The target was a DUF7698 domain-containing protein: MKKDIFAETYAQVQELKKAYDAAADEAGKEKARAGYHALMEGIEGLGAAACRIWREYETAMENGNARLDISEVVWEKDVESLISCMRENGISEFTFSSGWSSAVETAWLFTQNGCEVAGMAEVNGGMNHFAGEREKKHGYLFRVK

The starting minibinder was: NNLSRRERFELAWKEVKRRFGASPDKSKEGMIRILAEVSAELGLSYREYAYVYKRRAPMFLFQ

Modelled complex:
Amino acid sequence: MKKDIFAETYAQVQELKKAYDAAADEAGKEKARAGYHALMEGIEGLGAAACRIWREYETAMENGNARLDISEVVWEKDVESLISCMRENGISEFTFSSGWSSAVETAWLFTQNGCEVAGMAEVNGGMNHFAGEREKKHGYLFRVK
Amino acid sequence: NNLSRRERFELAWKEVKRRFGASPDKSKEGMIRILAEVSAELGLSYREYAYVYKRRAPMFLFQ
């Protein structure tokens, strides 16, 4: 059975934020902060791929995206481990939204590591405070095999 | 020989994490100050600095 450590970690972070806000004194606030740092040390101990996926998972939750979005750059040496980490955690699809000149080559590397291009999709980006709405982006939709 | 961009990123993050862990200032502003200092010492480009700030630093800020 595959575990989704990112969903589990996200739930624990939300509980720690509640505990922080509810704390009656600085000792309680510090306890929540220490618990959070321990969770992040745990993610970092799993390696660079887990760190990258955690950041993108957190961003997807904040932006209201239904799926993980891998943005910008993925270094060639990191592609295999990134895809392996997704498989191990039951992540079966993601979008790749890159404006970097390396985007096509990175997409090629995904296909060489067991992913299929399923099309393109819209992706919510960061908040545009002048427009009062999120930036809209487009990415390649990949399925993880 | 010269470090790759990936190696420069990891070196920079390792040092930022070390300093932040030792610092009594756990605020976002404290992290930004440490990151700026390390970036200057390692000669990181703005793009490299932004990547460290975007990909790792937020993991260690609880706000």

All structures and outcomes here were computed predictions, and none was measured.

The first design was F9T+R55F+F60Y. Binder Phe9 had no steady partner, Arg55 paired with target Glu56 but lay against target Arg52, and Phe60 rested on target Met40, Glu41 and Glu44. With these changes, predicted engagement was greatly enhanced, and the design became the current lead. Thr9 hydrogen-bonded to target Trp75, Phe55 covered target Arg52, Glu56 and Glu72, and Tyr60 hydrogen-bonded to target Glu41 and Glu44. Relieved repulsion and new hydrogen bonds probably helped, though their shares could not be separated.

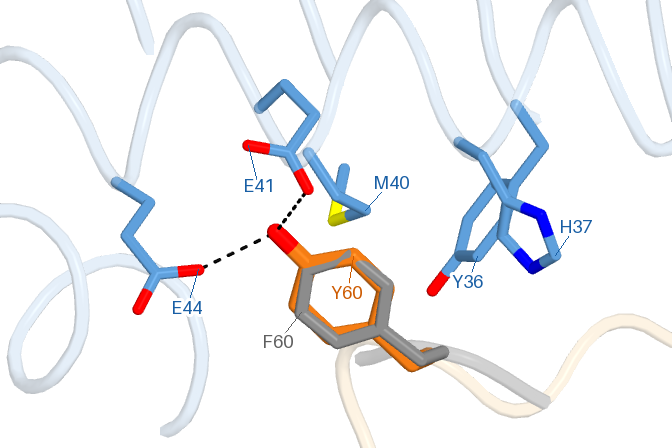
F60Y is shown with the old side chain gray, the new one orange, and target residues including Met40, Glu41 and Glu44 blue. The close-ups each come from a single predicted structure, whose polar contacts are dashed; only those that persist from model to model count as bonds in the text.

K17E+E48K+K54L altered binder Lys17, salt-bridged to target Glu41 and Glu44; Glu48, which grazed target Trp75; and Lys54, bonded to target Ser71 and Glu72. Against the current lead, the prediction was far worse. The binder could not be placed reliably, perhaps because both lysines facing acidic patches were gone.

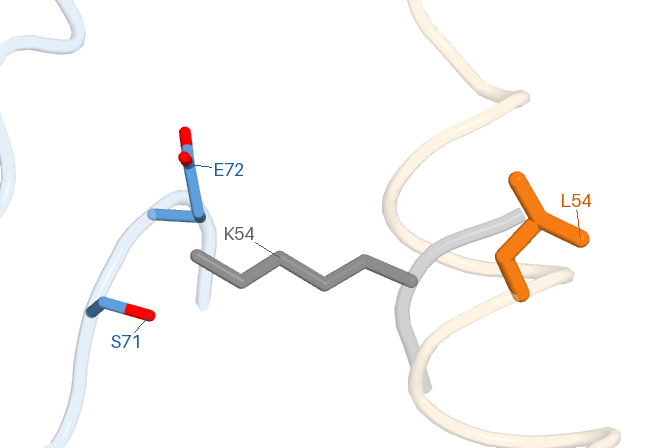
K54L is overlaid on the earlier pose beside target Ser71 and Glu72.

R5E+F55M+F62K replaced binder Arg5 on target Trp75, Phe55 on target Arg52, and Phe62, a tail residue in a pocket of target Leu16, Lys17, Tyr20, Ala32, Arg33 and Tyr36. The variant was predicted to bind much less tightly. Glu5 and Met55 still made contact, but Lys62 found no stable partner and the binder shifted. Emptying that largely nonpolar pocket was a likely cause.

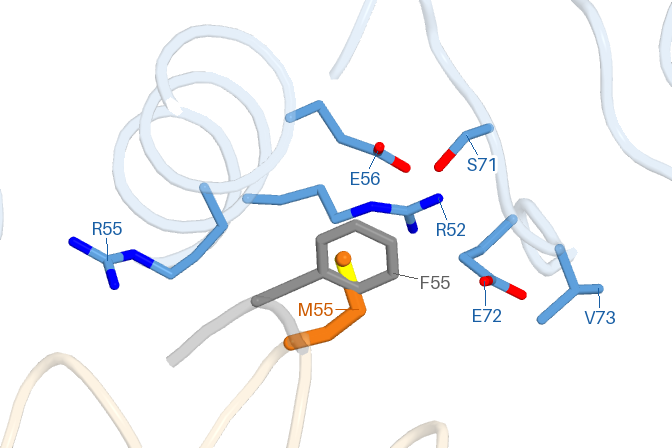
F55M is shown with target Arg52, Arg55, Glu56 and Glu72.

T9I+K54Q+F55Y changed binder Thr9, bonded to target Trp75, along with Lys54 and Phe55, which both met target Glu72. The set was modelled as detrimental to binding. Ile9 kept the packing without the hydrogen bond, Gln54 lost the salt bridge, and Tyr55 touched only target Arg52. Letting go of target Glu72 may have been the cost.

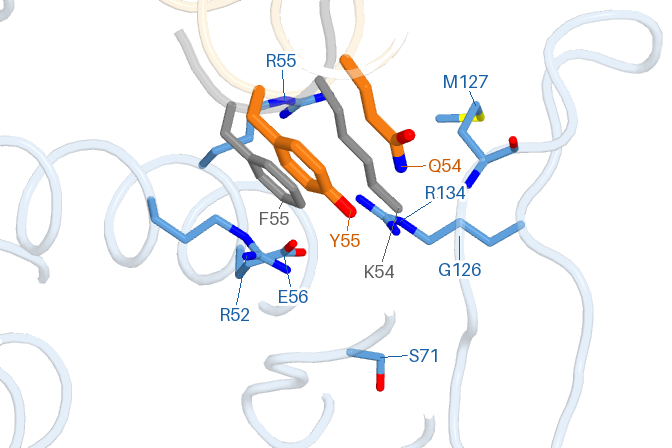
F55Y and K54Q are shown near target Arg52, Arg55, Glu56 and Ser71.

In K26L+R47L+E48H+Y60H, binder Lys26 had been free, Arg47 had lain on target Trp75 and Trp100, Glu48 had brushed target Trp75, and Tyr60 had bonded to target Glu41 and Glu44. These changes were expected to weaken binding severely. No dependable complex emerged, possibly because leucine and histidine lacked the reach of arginine and tyrosine.

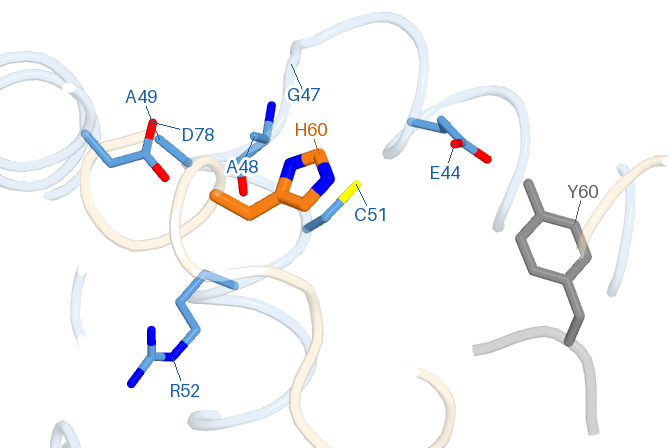
Y60H is overlaid on the earlier pose, with target Glu44, Cys51 and Arg52 drawn.

T9K+K17N+E48I+Q63W involved binder Thr9 and Glu48 at target Trp75, the Lys17 bridges to target Glu41 and Glu44, and terminal Gln63, which skimmed target Lys17 and Tyr20. With this set, predicted engagement was badly impaired. The binder's position became uncertain; lost salt bridges may have contributed, but no change was isolated.

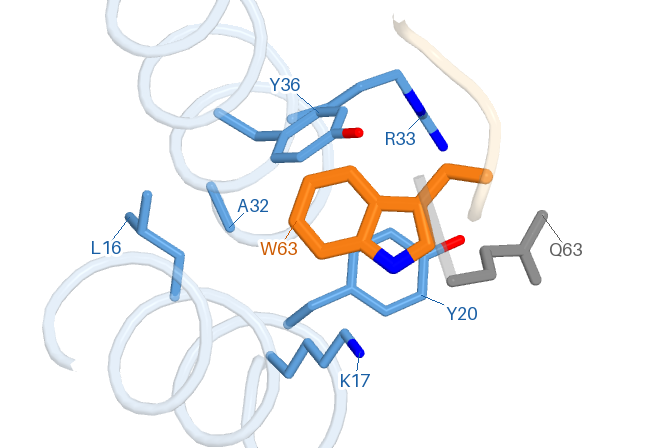
Q63W is shown with target Lys17, Tyr20, Arg33 and Tyr36.

R5P changed a residue early in the binder's first helix that leaned on target Trp75. Compared with the current lead, the prediction was better, and the change was carried forward. Pro5 still lay against that tryptophan. Proline often suits the start of a helix and may have steadied it, although the contacts did not explain the gain.

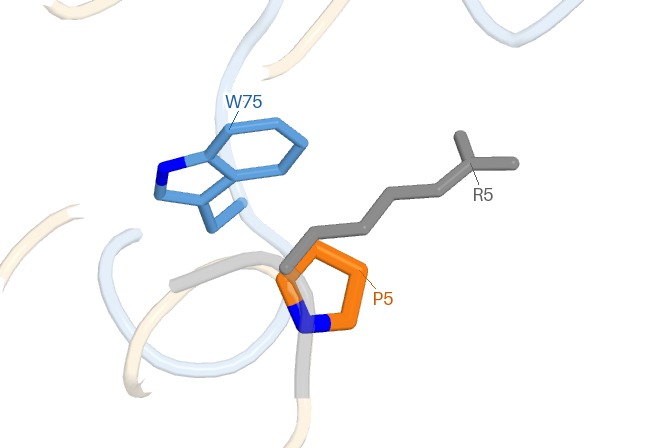
R5P is shown beside target Trp75.

E48D shortened a side chain in the binder's third helix that now rested on target Trp75. The variant was predicted to bind far less tightly. It had no convincing placement. Aspartate kept the charge, so shorter reach or poorer helix formation may have mattered, though one contact hardly explained so large an effect.

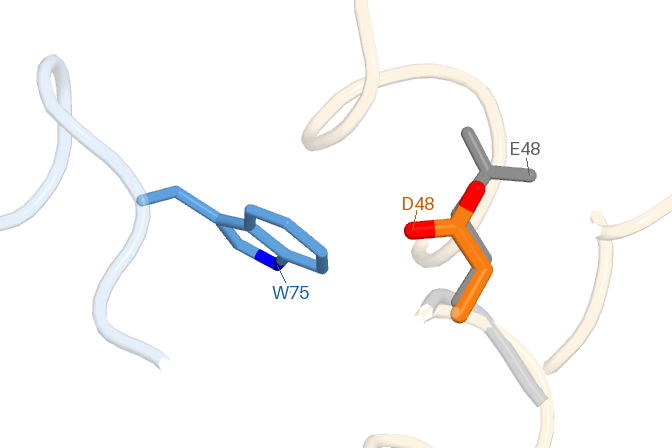
E48D is overlaid on the earlier pose beside target Trp75.

K54R+R56F+M59N replaced binder Lys54 and Arg56, paired with target Glu72 and Glu44 respectively, and Met59, nestled among target Met40, Ile43, Cys51, Trp54 and Arg55. The combination was computed to be highly detrimental to binding. No reliable arrangement resulted. Short, polar asparagine probably suited the greasy hollow poorly, and phenylalanine could not form a salt bridge.

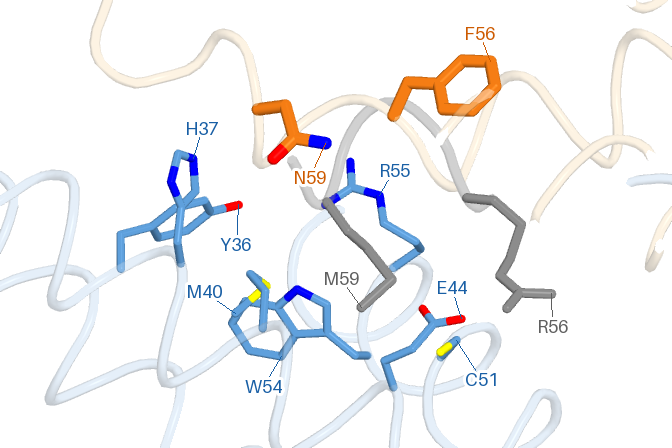
M59N and R56F are overlaid on the earlier pose near target Met40, Glu44, Cys51 and Trp54.

F62K alone exchanged the binder ring lodged between target Leu16, Tyr20 and Tyr36. It was expected to weaken binding sharply. Lys62 turned toward target Glu58 and Glu62, forming salt bridges but also approaching target Arg55. Those ion pairs apparently could not repay the vacated pocket.

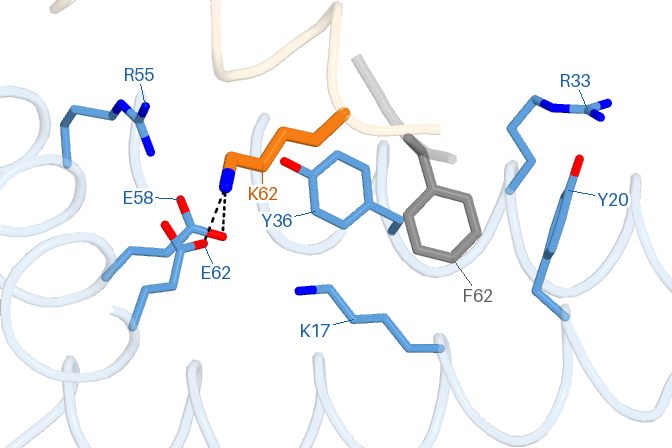
F62K is shown with target Tyr20, Tyr36, Arg55, Glu58 and Glu62.

Q63L altered the binder's last residue, which only brushed target Tyr20. With leucine there, predicted engagement was roughly preserved, and the current lead stood. Leu63 settled against target Lys17 and Tyr20, perhaps adding little because binder Phe62 already filled the pocket.

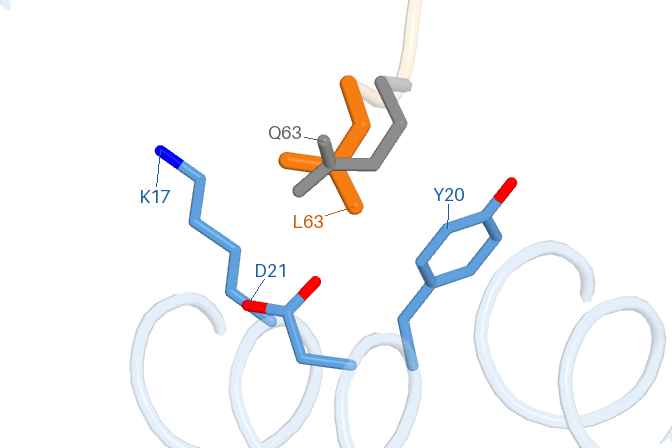
Q63L is shown with target Lys17, Tyr20 and Asp21.

E10W enlarged a residue of the binder's first helix that scarcely reached target Ala48. Relative to the current lead, the prediction was far worse. The binder lost any well-defined placement. The bulky indole may have crowded the target helix, though the original contact gave little warning.

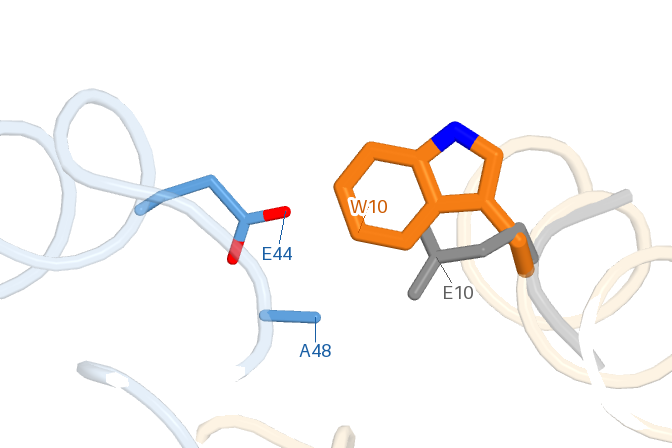
E10W is overlaid on the earlier pose near target Glu44 and Ala48.

P5I+Y51M+F62A changed binder Pro5 on target Trp75, Tyr51 on target Val73 and Trp75, and the pocket-filling Phe62. This variant was predicted to bind much more weakly. Its contacts could not be trusted, but alanine was presumably too small for the pocket, and the other changes may have compounded that.

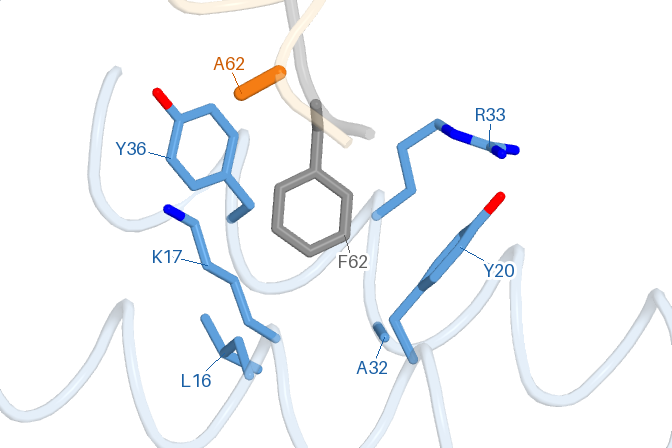
F62A is shown among target Leu16, Tyr20, Ala32 and Tyr36.

F55Y+L61Y+Q63M involved binder Phe55, over target Arg52, Glu56 and Glu72, and Leu61 and Gln63, lightly touching target Tyr36 and Tyr20 respectively. The set was modelled as about neutral for binding and was not kept. Tyr55 added hydrogen bonds around its site, the Tyr61 backbone bonded to target Tyr36, and Met63 met target Lys17 and Tyr20. The new bonds may merely have replaced bonds to water.

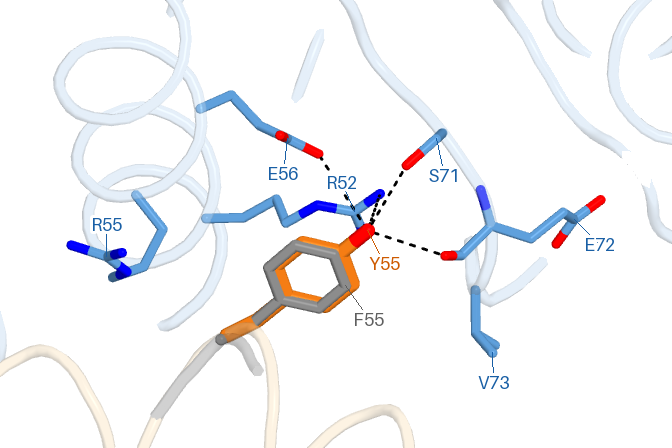
F55Y is shown with target Arg52, Glu56, Ser71 and Glu72.

E10I+Y46E+E48D+Y51N replaced binder Glu10 near target Ala48, Tyr46 on target Trp100, and Glu48 and Tyr51 on target Trp75. The changes were expected to weaken binding greatly. Of the new residues only Asn51 held a contact, and binder Thr9 lost its hydrogen bond. Thinner packing around the tryptophans probably hurt, though E48D had been damaging alone.

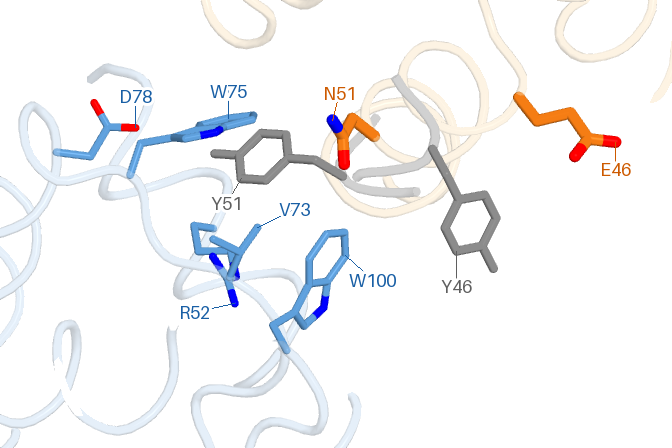
Y51N and Y46E are shown with target Val73, Trp75 and Trp100.

N2S+L42R+F55Y+F62R altered binder Asn2 and Leu42, both outside the interface, Phe55 on target Arg52, and Phe62 in the pocket. With these changes, predicted engagement was strongly impaired. Tyr55 made hydrogen bonds, while Arg62 moved out to target Glu58, close to target Arg55. As with F62K, the empty pocket seemed the likeliest cause.

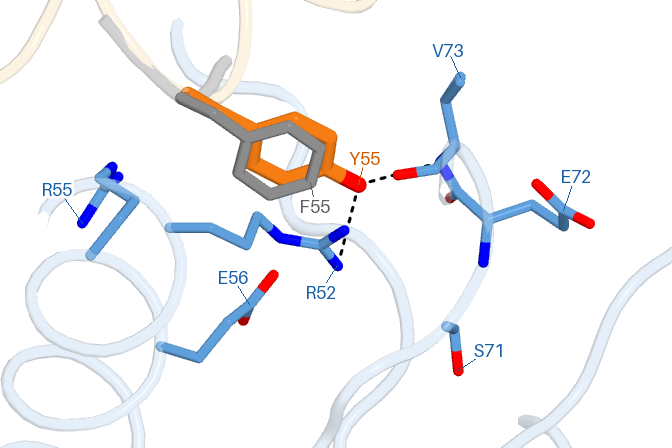
F55Y is shown with target Arg52, Arg55, Glu72 and Val73.

T9V+G21F+F62K+Q63L changed binder Thr9 on target Trp75, the unengaged Gly21, Phe62 in the pocket and Gln63 at its rim. Against the current lead, the prediction was better, and all four changes were carried forward. Leu63 took over the pocket, while Lys62 paired with target Glu62. Phe21 reached target His37, and Val9 stayed on target Trp75 without a hydrogen bond. Refilling the pocket probably made Lys62 tolerable, although no single change could be credited with the gain.

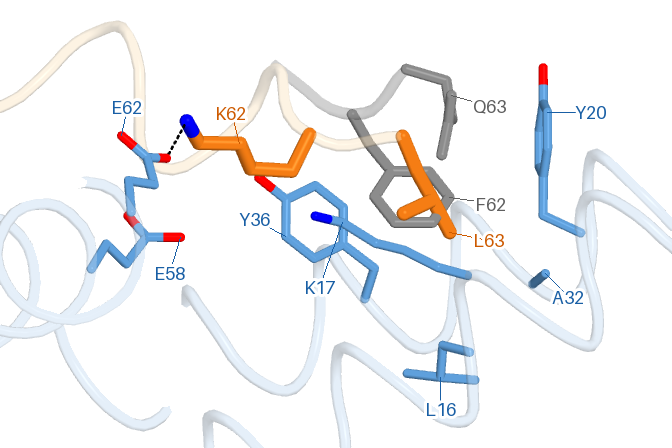
F62K and Q63L are shown with target Leu16, Tyr20, Tyr36 and Glu62.

R6S shortened a binder arginine that lay on target Trp75 and paired with target Asp78. The variant was predicted to bind about as well as the current lead, which was retained. Ser6 hydrogen-bonded to the same aspartate, suggesting that a small polar partner sufficed.

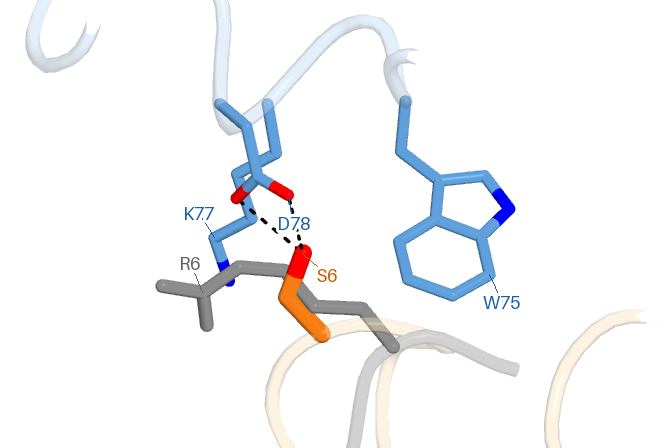
R6S is shown with target Trp75, Lys77 and Asp78.

R47S+K54E+R56M+K62R replaced binder Arg47, on target Trp75 and Trp100, and Lys54, Arg56 and Lys62, bridged to target Glu72, Glu44 and Glu62 respectively. The set was modelled as detrimental to binding. Ser47 and Met56 disengaged and Glu54 kept only a backbone hydrogen bond, whereas Arg62 remained salt-bridged. Losing positive charge opposite an acidic surface probably accounted for the decline.

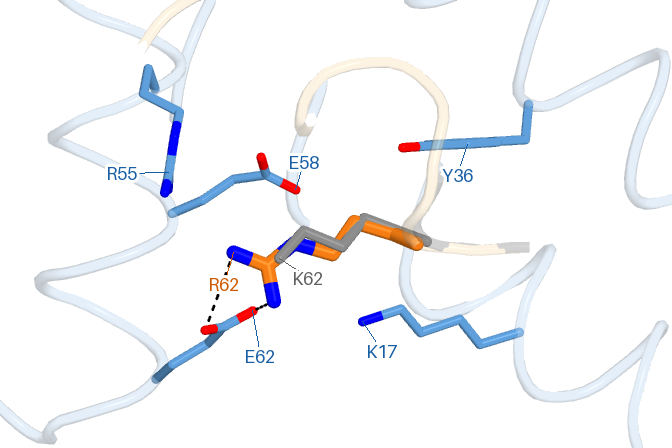
K62R is shown with target Tyr36, Arg55, Glu58 and Glu62.

The best design overall carried R5P+T9V+G21F+R55F+F60Y+F62K+Q63L and was predicted to be far better than the start, with a confidently modelled interface: NNLSPRERVELAWKEVKRRFFASPDKSKEGMIRILAEVSAELGLSYREYAYVYKFRAPMYLKL

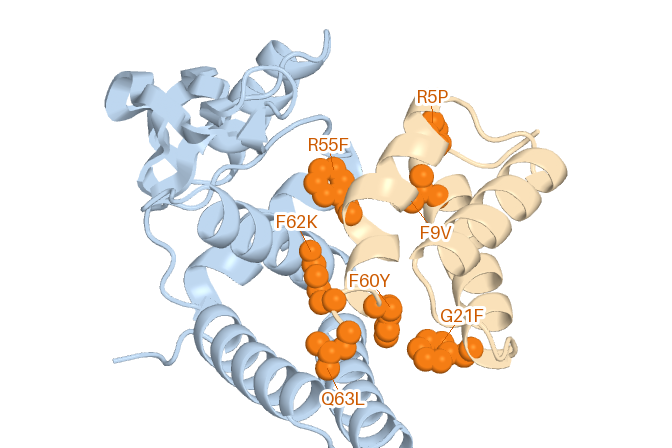
The final complex is shown with the target pale blue, the binder pale orange, and side chains that differ from the start as orange spheres.

The predictions favored hydrophobic anchors in two target pockets: binder Met59 among target Met40, Ile43 and Trp54, and either Phe62 or Leu63 between target Leu16, Tyr20 and Tyr36. They also favored packing around target Trp75, supplied by binder Pro5, Thr9 or Val9, Arg47 and Tyr51. The strongest-ranked designs set an uncharged aromatic at binder position 55 over target Arg52, and offered binder Lys17, Lys54, Arg56 and the hydrogen-bond donors Trp13 and Tyr60 to the acidic target residues Glu41, Glu44 and Glu72, although support for these choices was less direct. The predictions disfavored a small or charged residue at binder position 62 unless its neighbor filled the pocket, tryptophan at position 10, aspartate at position 48, and combinations that stripped positive charge from opposite the target's glutamates.